Fitting a nanobody to a Pseudomonas transmembrane protein

A glutamate on a loop near the end of the target chain marks this site, with the starting nanobody's CDR1 and CDR3 meeting around it. The target is a Pseudomonas transmembrane protein, possibly just one domain of it, and the site combines acidic loops with hydrophobic side chains on strands.

Target sequence: MPLRIPGLVLSATLMFGALSFYSFIDNLSVRRPAVIELSDSRQYIVERVDFPSLFFGEDFSYLRVTDQDAPKYIYRSPLYPTRLLLLQVNEGEGRVSVPNIDFLTAEKIFVFHDRRWMDHAMNYFVSNTPYVVESLGEGER

Starting nanobody: QVQLVESGGGLVQAGGSLRLSCAASGFTVRISVMAWYRQAPGKEREWVAAIAVETGFTKYADSVKGRFTISRDNAKNTVYLQMNSLKPEDTAVYYCYVYRRRAYWGQGTQVTVSA

Modelled complex:
């Protein structure tokens, strides 16, 4: 009767790795932010949360937006280079913005103004919120 | 010189259907998000539906899911709202909304649903 102990060890290792990854992704909404700001109305908390550099050569971060009228739902953006993610929060008609990124507060959609970052594979896991990228028109800068 | 031209509003009996249209002109770059909002008498304006123009991704307010469908024609910069199974509670002025760097609003079209 053949003994398949190496196959059992491999299966347990893959399951532990998958559970660890799931736990890491699940924790992204509660990780300690590097920067916190309030919107002008004080209704929205906007956070920059740094993503571990272990997975990337460049430092990346994501935005986290909390509507204090419905704080159970925490909106996470895709990853964006940390050096370009400045938390200069501006609030306008139906939006909360930082440079290069708008959050549409009714629709719950992120709008990005720079297409160069958008092909990062981890964004399928880090973002829990729909997002779109605005193309710069020729002559917009 | 941005213009949003809304059409398709009117009076309809409960259970009926209407299709709203909004044509956007005067944009020199692609629009990012198009949406519909509504305002009933004595109430604040509320979001109804949105579409991401490039991808066709759609979102709906809970009160209209399954009854309303948003769509777009990118060649015409036009957004549509197909409203089915209309209820008296859907009576409102419906506003077209376009997002590109900031919000742009239409003048609104009245929808009245009689019992």
């Amino acid at each position: 009767m053949p003994l398949r102990i190496p196959g059992l060890v491999l299966s347990a290792t893959l399951m532990f790795g998958a559970l660890s990854f799931y736990s890491f992704i699940d924790n992204l909404s509660v990780r300690r932010p590097a920067v916190i700001e309030l919107s002008d109305s004080r209704q929205y908390i906007v956070e920059r949360v740094d993503f571990p550099s272990l997975f990337f050569g460049e430092d990346f971060s994501y935005l986290r937006v909390t509507d204090q009228d419905a704080p159970k739902y925490i909106y996470r953006s895709p990853l964006y280079p940390t050096r370009l993610l400045l938390l200069q929060v501006n609030e306008g008609e139906g939006r909360v913005s930082v440079p290069n990124i708008d959050f549409l507060t009714a629709e719950k959609i992120f709008v990005f103004h720079d297409r160069r970052w958008m092909d990062h594979a981890m964004n399928y896991f880090v973002s829990n919120t729909p997002y779109v990228v605005e193309s710069l028109g020729e002559g917009e800068r | 010189q941005v213009q949003l031209v809304e059409s398709g509003g009117g009076l309809v009996q409960a259970g009926g259907s209407l299709r709203l249209s909004c044509a956007a002109s005067g944009f020199t770059v692609r629009i990012s998000v198009m949406a519909w909002y509504r305002q009933a008498p004595g109430k604040e304006r509320e979001w109804v539906a949105a579409i991401a123009v490039e991808t066709g991704f759609t979102k709906y307010a809970d009160s209209v899911k399954g009854r309303f469908t948003i769509s777009r024609d990118n060649a015409k910069n036009t957004v549509y709202l197909q409203m089915n199974s209309l209820k008296p509670e859907d009576t409102a002025v419906y506003y077209c909304y376009v997002y590109r760097r900031r919000a742009y609003w239409g003048q609104g079209t009245q929808v009245t649903v009689s019992a």

All structures, and whether each swap helps or hurts binding, come from computation and have not been checked by experiment. Residues are numbered sequentially along each chain, without an antibody scheme. Each round is built on and compared with the reference, the best design so far.

What does I31N do in the binder's CDR1? The swap is computed to be unfavorable. Ile31 has no lasting contact with the target, and Asn31 only grazes target Val133, Glu134, Ser135 and Glu138. Meanwhile binder Ser32 loses its hydrogen bond and packing with target Glu134, and binder Tyr99 leaves target Val111. Those losses may outweigh anything the new amide offers, and the starting design remains the reference.

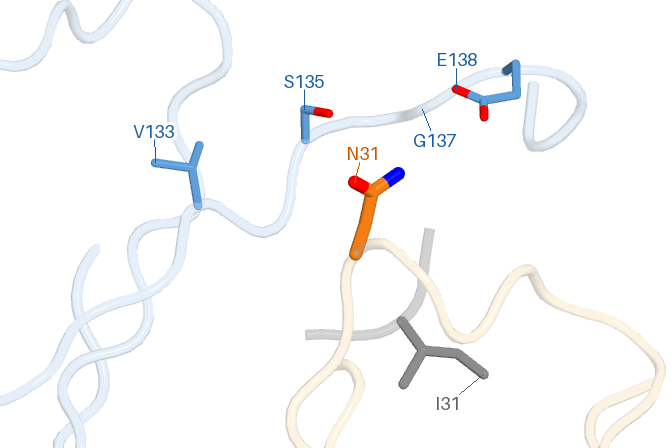
I31N near target Val133, Ser135 and Glu138, with the old binder laid onto the new pose, the old side chain gray, the new one orange and target residues blue. In every panel, a dashed line is a polar contact in that particular model; the text goes by what most predictions agree on, which may be fewer bonds.

How do E54K and F57S fare together in CDR2? They are predicted to be strongly deleterious. In the reference, binder Glu54 lightly touches target Arg115 and Val133, while binder Phe57 rests on target Pro130. The variant cannot be placed reliably on the target. A positive charge near Arg115 or the loss of a ring against proline could be responsible, but this round cannot separate them.

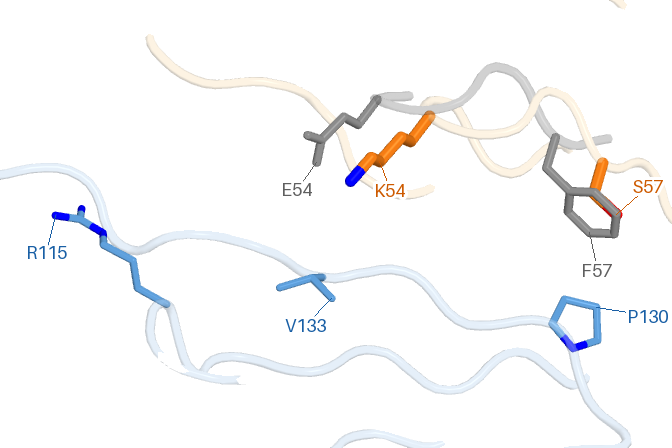
F57S and E54K with target Arg115, Pro130 and Val133.

What if E54I is paired with Y99E in CDR3? This pair is expected to hurt badly. Binder Tyr99 lies across target Arg95, Asp102, Leu104 and Val111, all on strands, and hydrogen bonds to Asp102. No dependable binding mode emerges for the variant. Glutamate would replace a broad ring with a negative charge beside an aspartate, a plausible cost, though the loss of binder Glu54 may matter too.

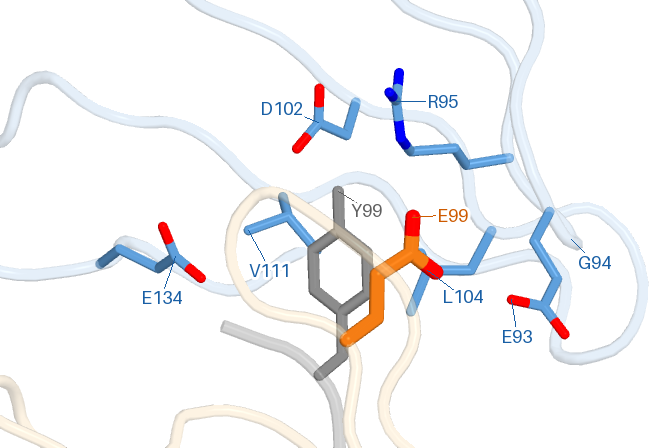
Y99E laid onto the earlier design's pose, with target Arg95, Asp102, Leu104 and Val111.

What about E54S by itself? It is computed to be highly unfavorable. With serine in place, the binder has no convincing position on the target. The faint contacts of Glu54 do not explain so large an effect, although its carboxylate may supply a longer-range attraction to target Arg115 that serine, isoleucine and lysine cannot.

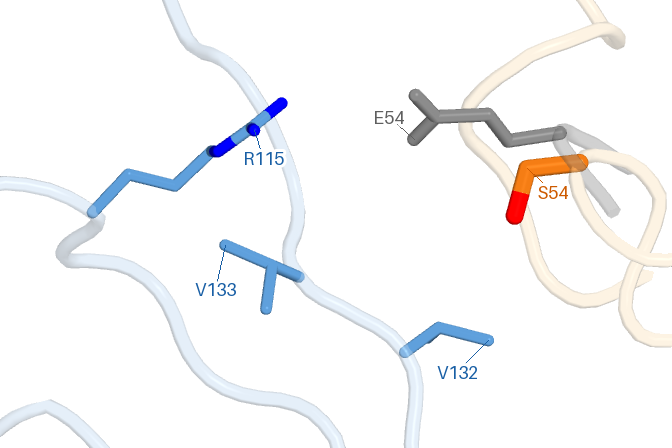
E54S with target Arg115, Val132 and Val133.

How does the binder respond to Y99K and A103V, both in CDR3? The combination is predicted to be severely deleterious. Binder Ala103 only brushes target Glu93, whereas Tyr99 is well seated on the strands, and the variant's placement is uncertain. Lysine could in principle pair with target Asp102, but it lacks a flat ring to cover Leu104 and Val111. That is a likely cost, though the added bulk of valine cannot be excluded.

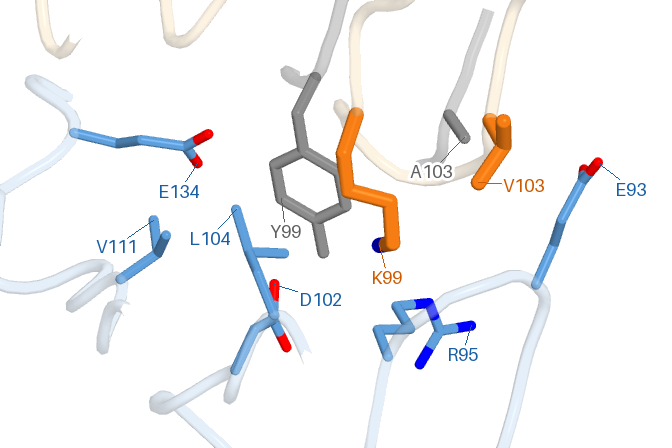
Y99K and A103V laid onto the earlier design's pose, with target Glu93, Arg95, Asp102 and Leu104.

What comes of R101K in CDR3? The swap is expected to hurt a great deal. Binder Arg101 leans on target His113, and its backbone hydrogen bonds to target Glu134. Lysine keeps the charge, yet gives no trustworthy complex. This suggests that arginine's reach or flat guanidinium group matters beyond its charge.

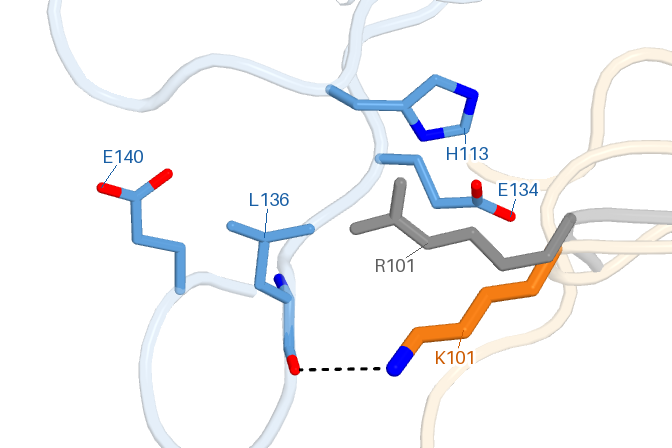
R101K with target His113, Glu134, Leu136 and Glu140.

Where do S32D in CDR1 and Y99K lead? Together they are computed to be very unfavorable. Binder Ser32 sits against target Glu134 and hydrogen bonds to it, so aspartate would bring like charges together. The variant has no reliable arrangement in which to check this. Since the tyrosine ring is also gone, neither swap can be blamed alone.

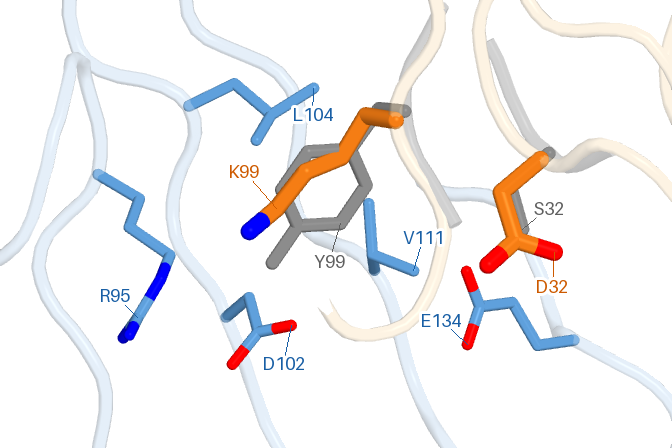
Y99K and S32D laid onto the earlier design's pose, with target Asp102, Leu104 and Glu134.

What is the effect of V29I in CDR1? It is predicted to be strongly deleterious. Binder Val29 rests against target Gly137, while the isoleucine variant cannot be positioned with confidence. Isoleucine adds just one carbon and keeps the branched, hydrophobic character, and the contacts do not account for the result.

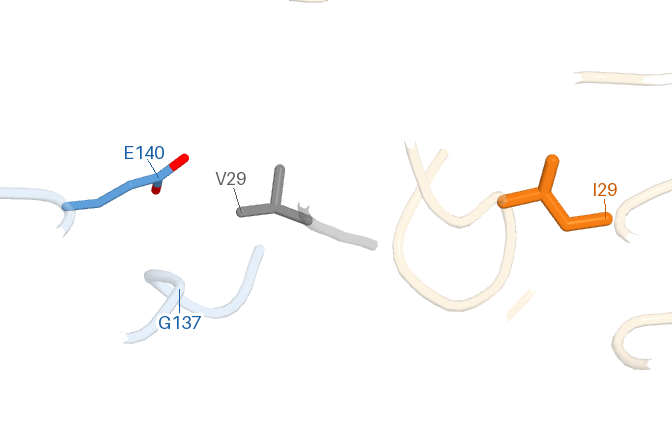
V29I laid onto the earlier design's pose, with target Gly137 and Glu140.

How does E54Y compare with the reference? This swap is expected to hurt substantially. The light touch of binder Glu54 on target Arg115 and Val133 gives way to a poorly defined complex. A large aromatic side chain thus shares the fate of small serine, which points to the missing negative charge more than to size.

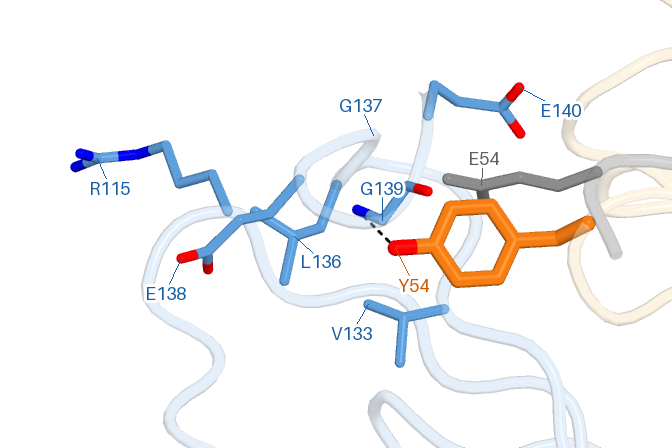
E54Y with target Arg115, Val133 and the stretch from Leu136 to Glu140.

What happens when I31N is combined with A52I in CDR2? The pair is computed to be favorable. Binder Ala52 scarcely reaches target Val132, but Ile52 packs against both Ile109 and Val132, a hydrophobic patch on the strands. Binder Asn31 skims target Val132 and Ser135. Target Glu134 loses its hydrogen bond with binder Ser32 and its packing with Ser32 and Arg100. Because I31N alone is unfavorable, the gain appears to come from A52I, probably through better filling of the patch. Both swaps enter the new reference.

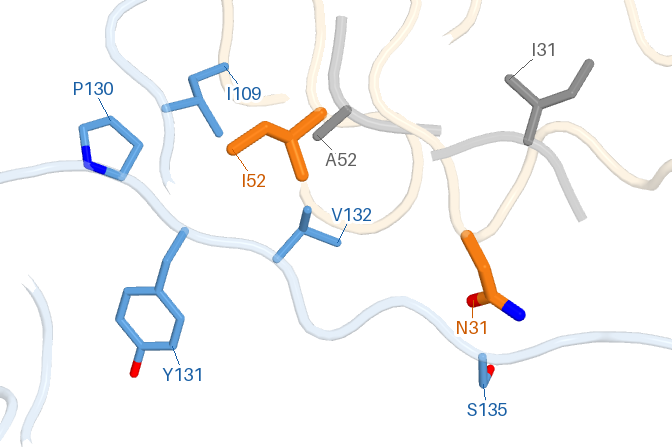
A52I and I31N with target Ile109, Val132 and Ser135.

What follows from I52L together with R101I? The prediction is that they are deleterious. Binder Leu52 meets target Ile109 and Val132, as isoleucine does. Binder Ile101 loses the backbone hydrogen bond that arginine makes to target Glu134 and only grazes His113 and Glu140, although binder Arg100 gains a hydrogen bond to the backbone of target Glu138. The contacts point toward position 101 without isolating it, and neither swap is kept.

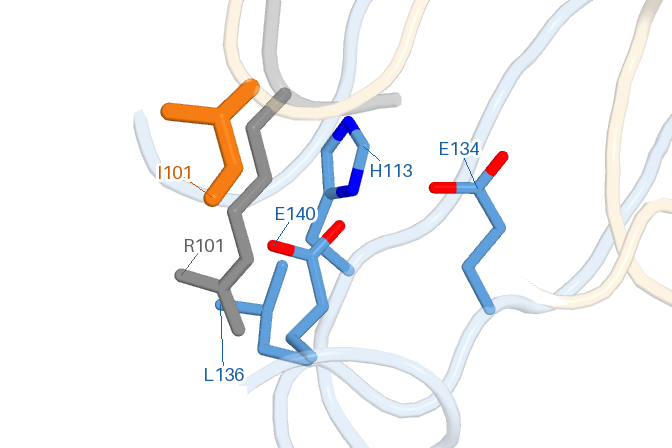
R101I with target His113, Glu134, Leu136 and Glu140.

How does V29F play out in CDR1? It is expected to help. Neither Val29 in this reference nor the new Phe29 holds a persistent contact with the target. The differences appear in CDR3, where binder Arg100 regains its packing on target Glu134 and binder Arg101 forms a salt bridge to the same glutamate. The ring may act indirectly by shifting the binder's loops, but the contacts do not explain why it differs from isoleucine, which is tested in an earlier background. V29F joins the reference.

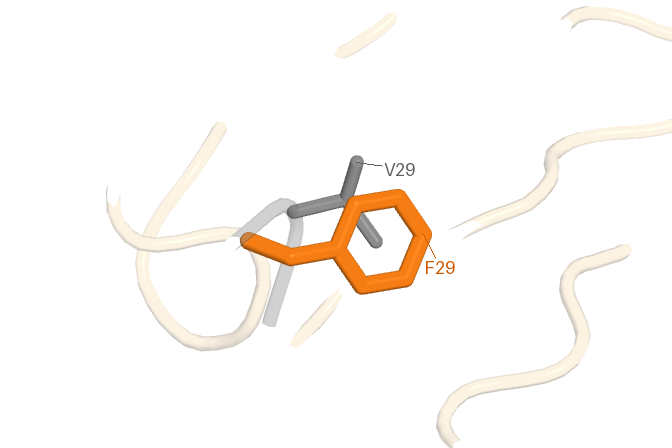
V29F, with no target residue close enough to be drawn.

What do I52M and R100H do as a pair? They are computed to be strongly unfavorable. Binder Met52 keeps target Ile109 and Val132 and extends to Pro130 and Tyr131. Binder His100 still lies against target Glu134, but lacks arginine's hydrogen bond to the Ser135 backbone and its salt bridge with Glu140. Binder Phe27, Asn31 and Arg101 also lose their respective contacts with target Glu140, Ser135 and His113. A short, mostly uncharged histidine probably suits this acidic stretch poorly, though methionine may share the blame. Both swaps are dropped.

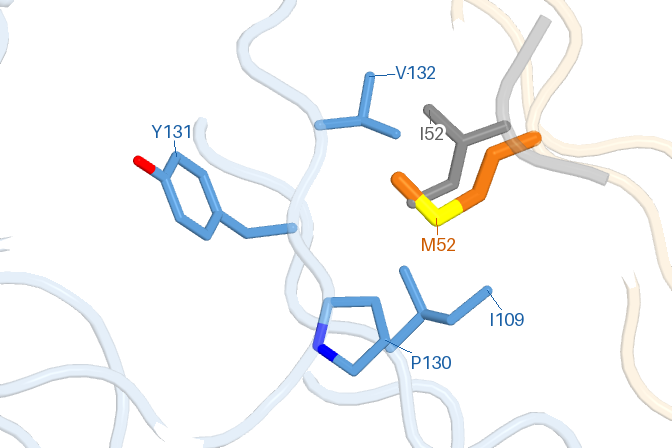
I52M with target Ile109, Pro130, Tyr131 and Val132.

What does K59E bring to CDR2? The swap is predicted to be highly deleterious. Binder Lys59 hydrogen bonds to the backbone of target Glu107 and Lys108 and lies along Glu107 and Ile109. The variant yields no credible docked structure and is set aside. Glutamate cannot donate those hydrogen bonds and would probably be repelled by Glu107.

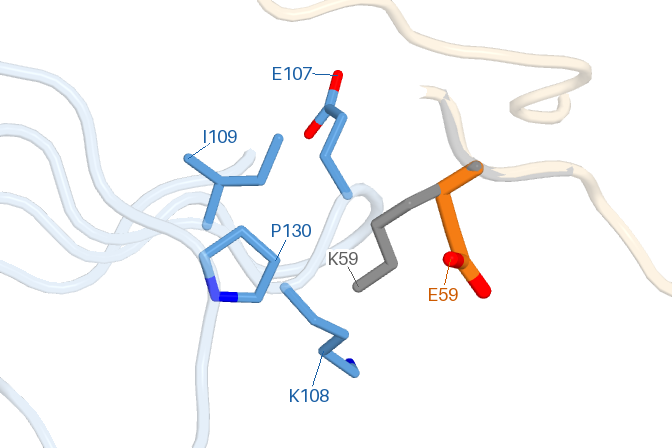
K59E laid onto the earlier design's pose, with target Glu107, Lys108 and Ile109.

How does Y97W fare in CDR3? It is predicted to be neutral. Binder Tyr97 just reaches target Leu104 and Glu107, and the larger Trp97 settles against both. However, binder Asn31 loses its hydrogen bond to the backbone of target Ser135. The gain and loss may cancel, and the reference keeps tyrosine.

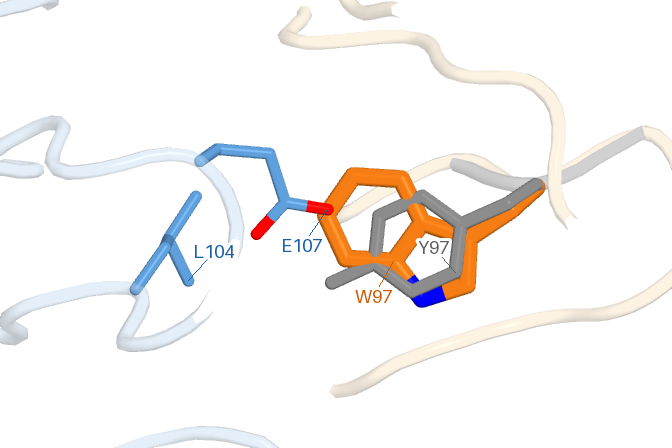
Y97W with target Leu104 and Glu107.

What results from T28Y in CDR1? It is expected neither to help nor to hurt appreciably. The backbone of binder Thr28 hydrogen bonds to target Glu140, whereas Tyr28 makes only glancing contact with Ser135, Gly137 and Glu140. A new salt bridge between binder Arg100 and target Glu134 may compensate. The reference is unchanged.

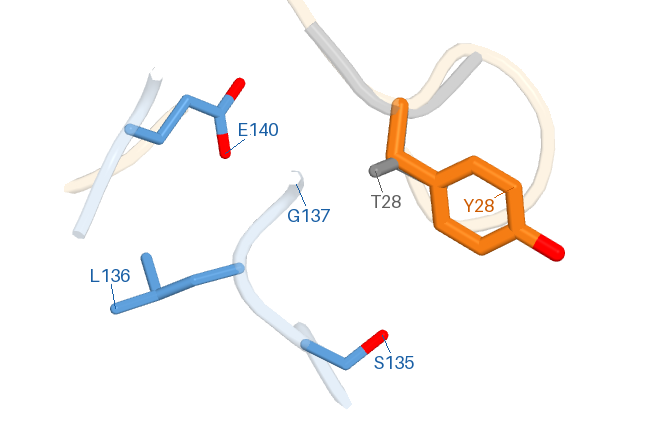
T28Y with target Ser135, Leu136, Gly137 and Glu140.

The best design overall carries V29F, I31N and A52I. It is computed to be far more favorable than the start, and its interface is predicted with moderate confidence.

Final nanobody: QVQLVESGGGLVQAGGSLRLSCAASGFTFRNSVMAWYRQAPGKEREWVAAIIVETGFTKYADSVKGRFTISRDNAKNTVYLQMNSLKPEDTAVYYCYVYRRRAYWGQGTQVTVSA

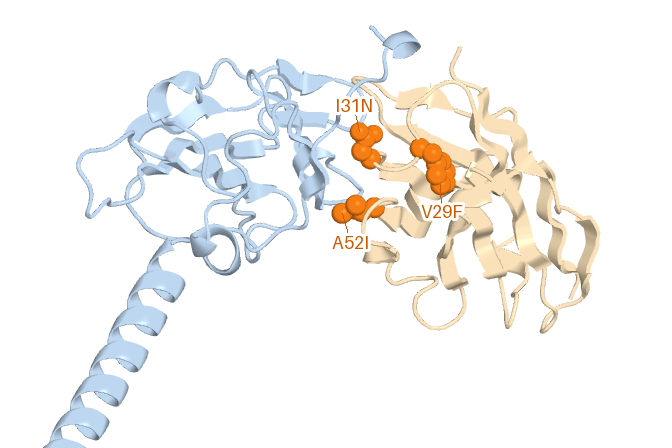
The whole final complex, with the target pale blue, the binder pale orange and the side chains changed by V29F, I31N and A52I as orange spheres.

On the target's strands, the predictions favor hydrophobic cover. Binder Ile52 and Val33 meet target Ile109 and Val132, while binder Tyr99 covers Leu104 and Val111 and hydrogen bonds to Asp102. Around target Glu107, they favor lysine at binder position 59, accompanied by the framework's Tyr37 and Trp47, which no round varies. The acidic stretch from target Glu134 to Glu140 is met by binder Arg100 and Arg101, with support from Phe27, Thr28 and Asn31. Binder Phe29 and Glu54 are also preferred, despite having little direct contact.

The predictions argue against putting an acid at binder position 59, removing the one at 54, or treating lysine as a substitute for Arg101. Replacing Tyr99 or Arg100 also looks risky, although that evidence comes only from paired swaps. Extra contact alone does not ensure better predicted binding: the favored binder fills the hydrophobic patch while keeping its arginines on the target's glutamates.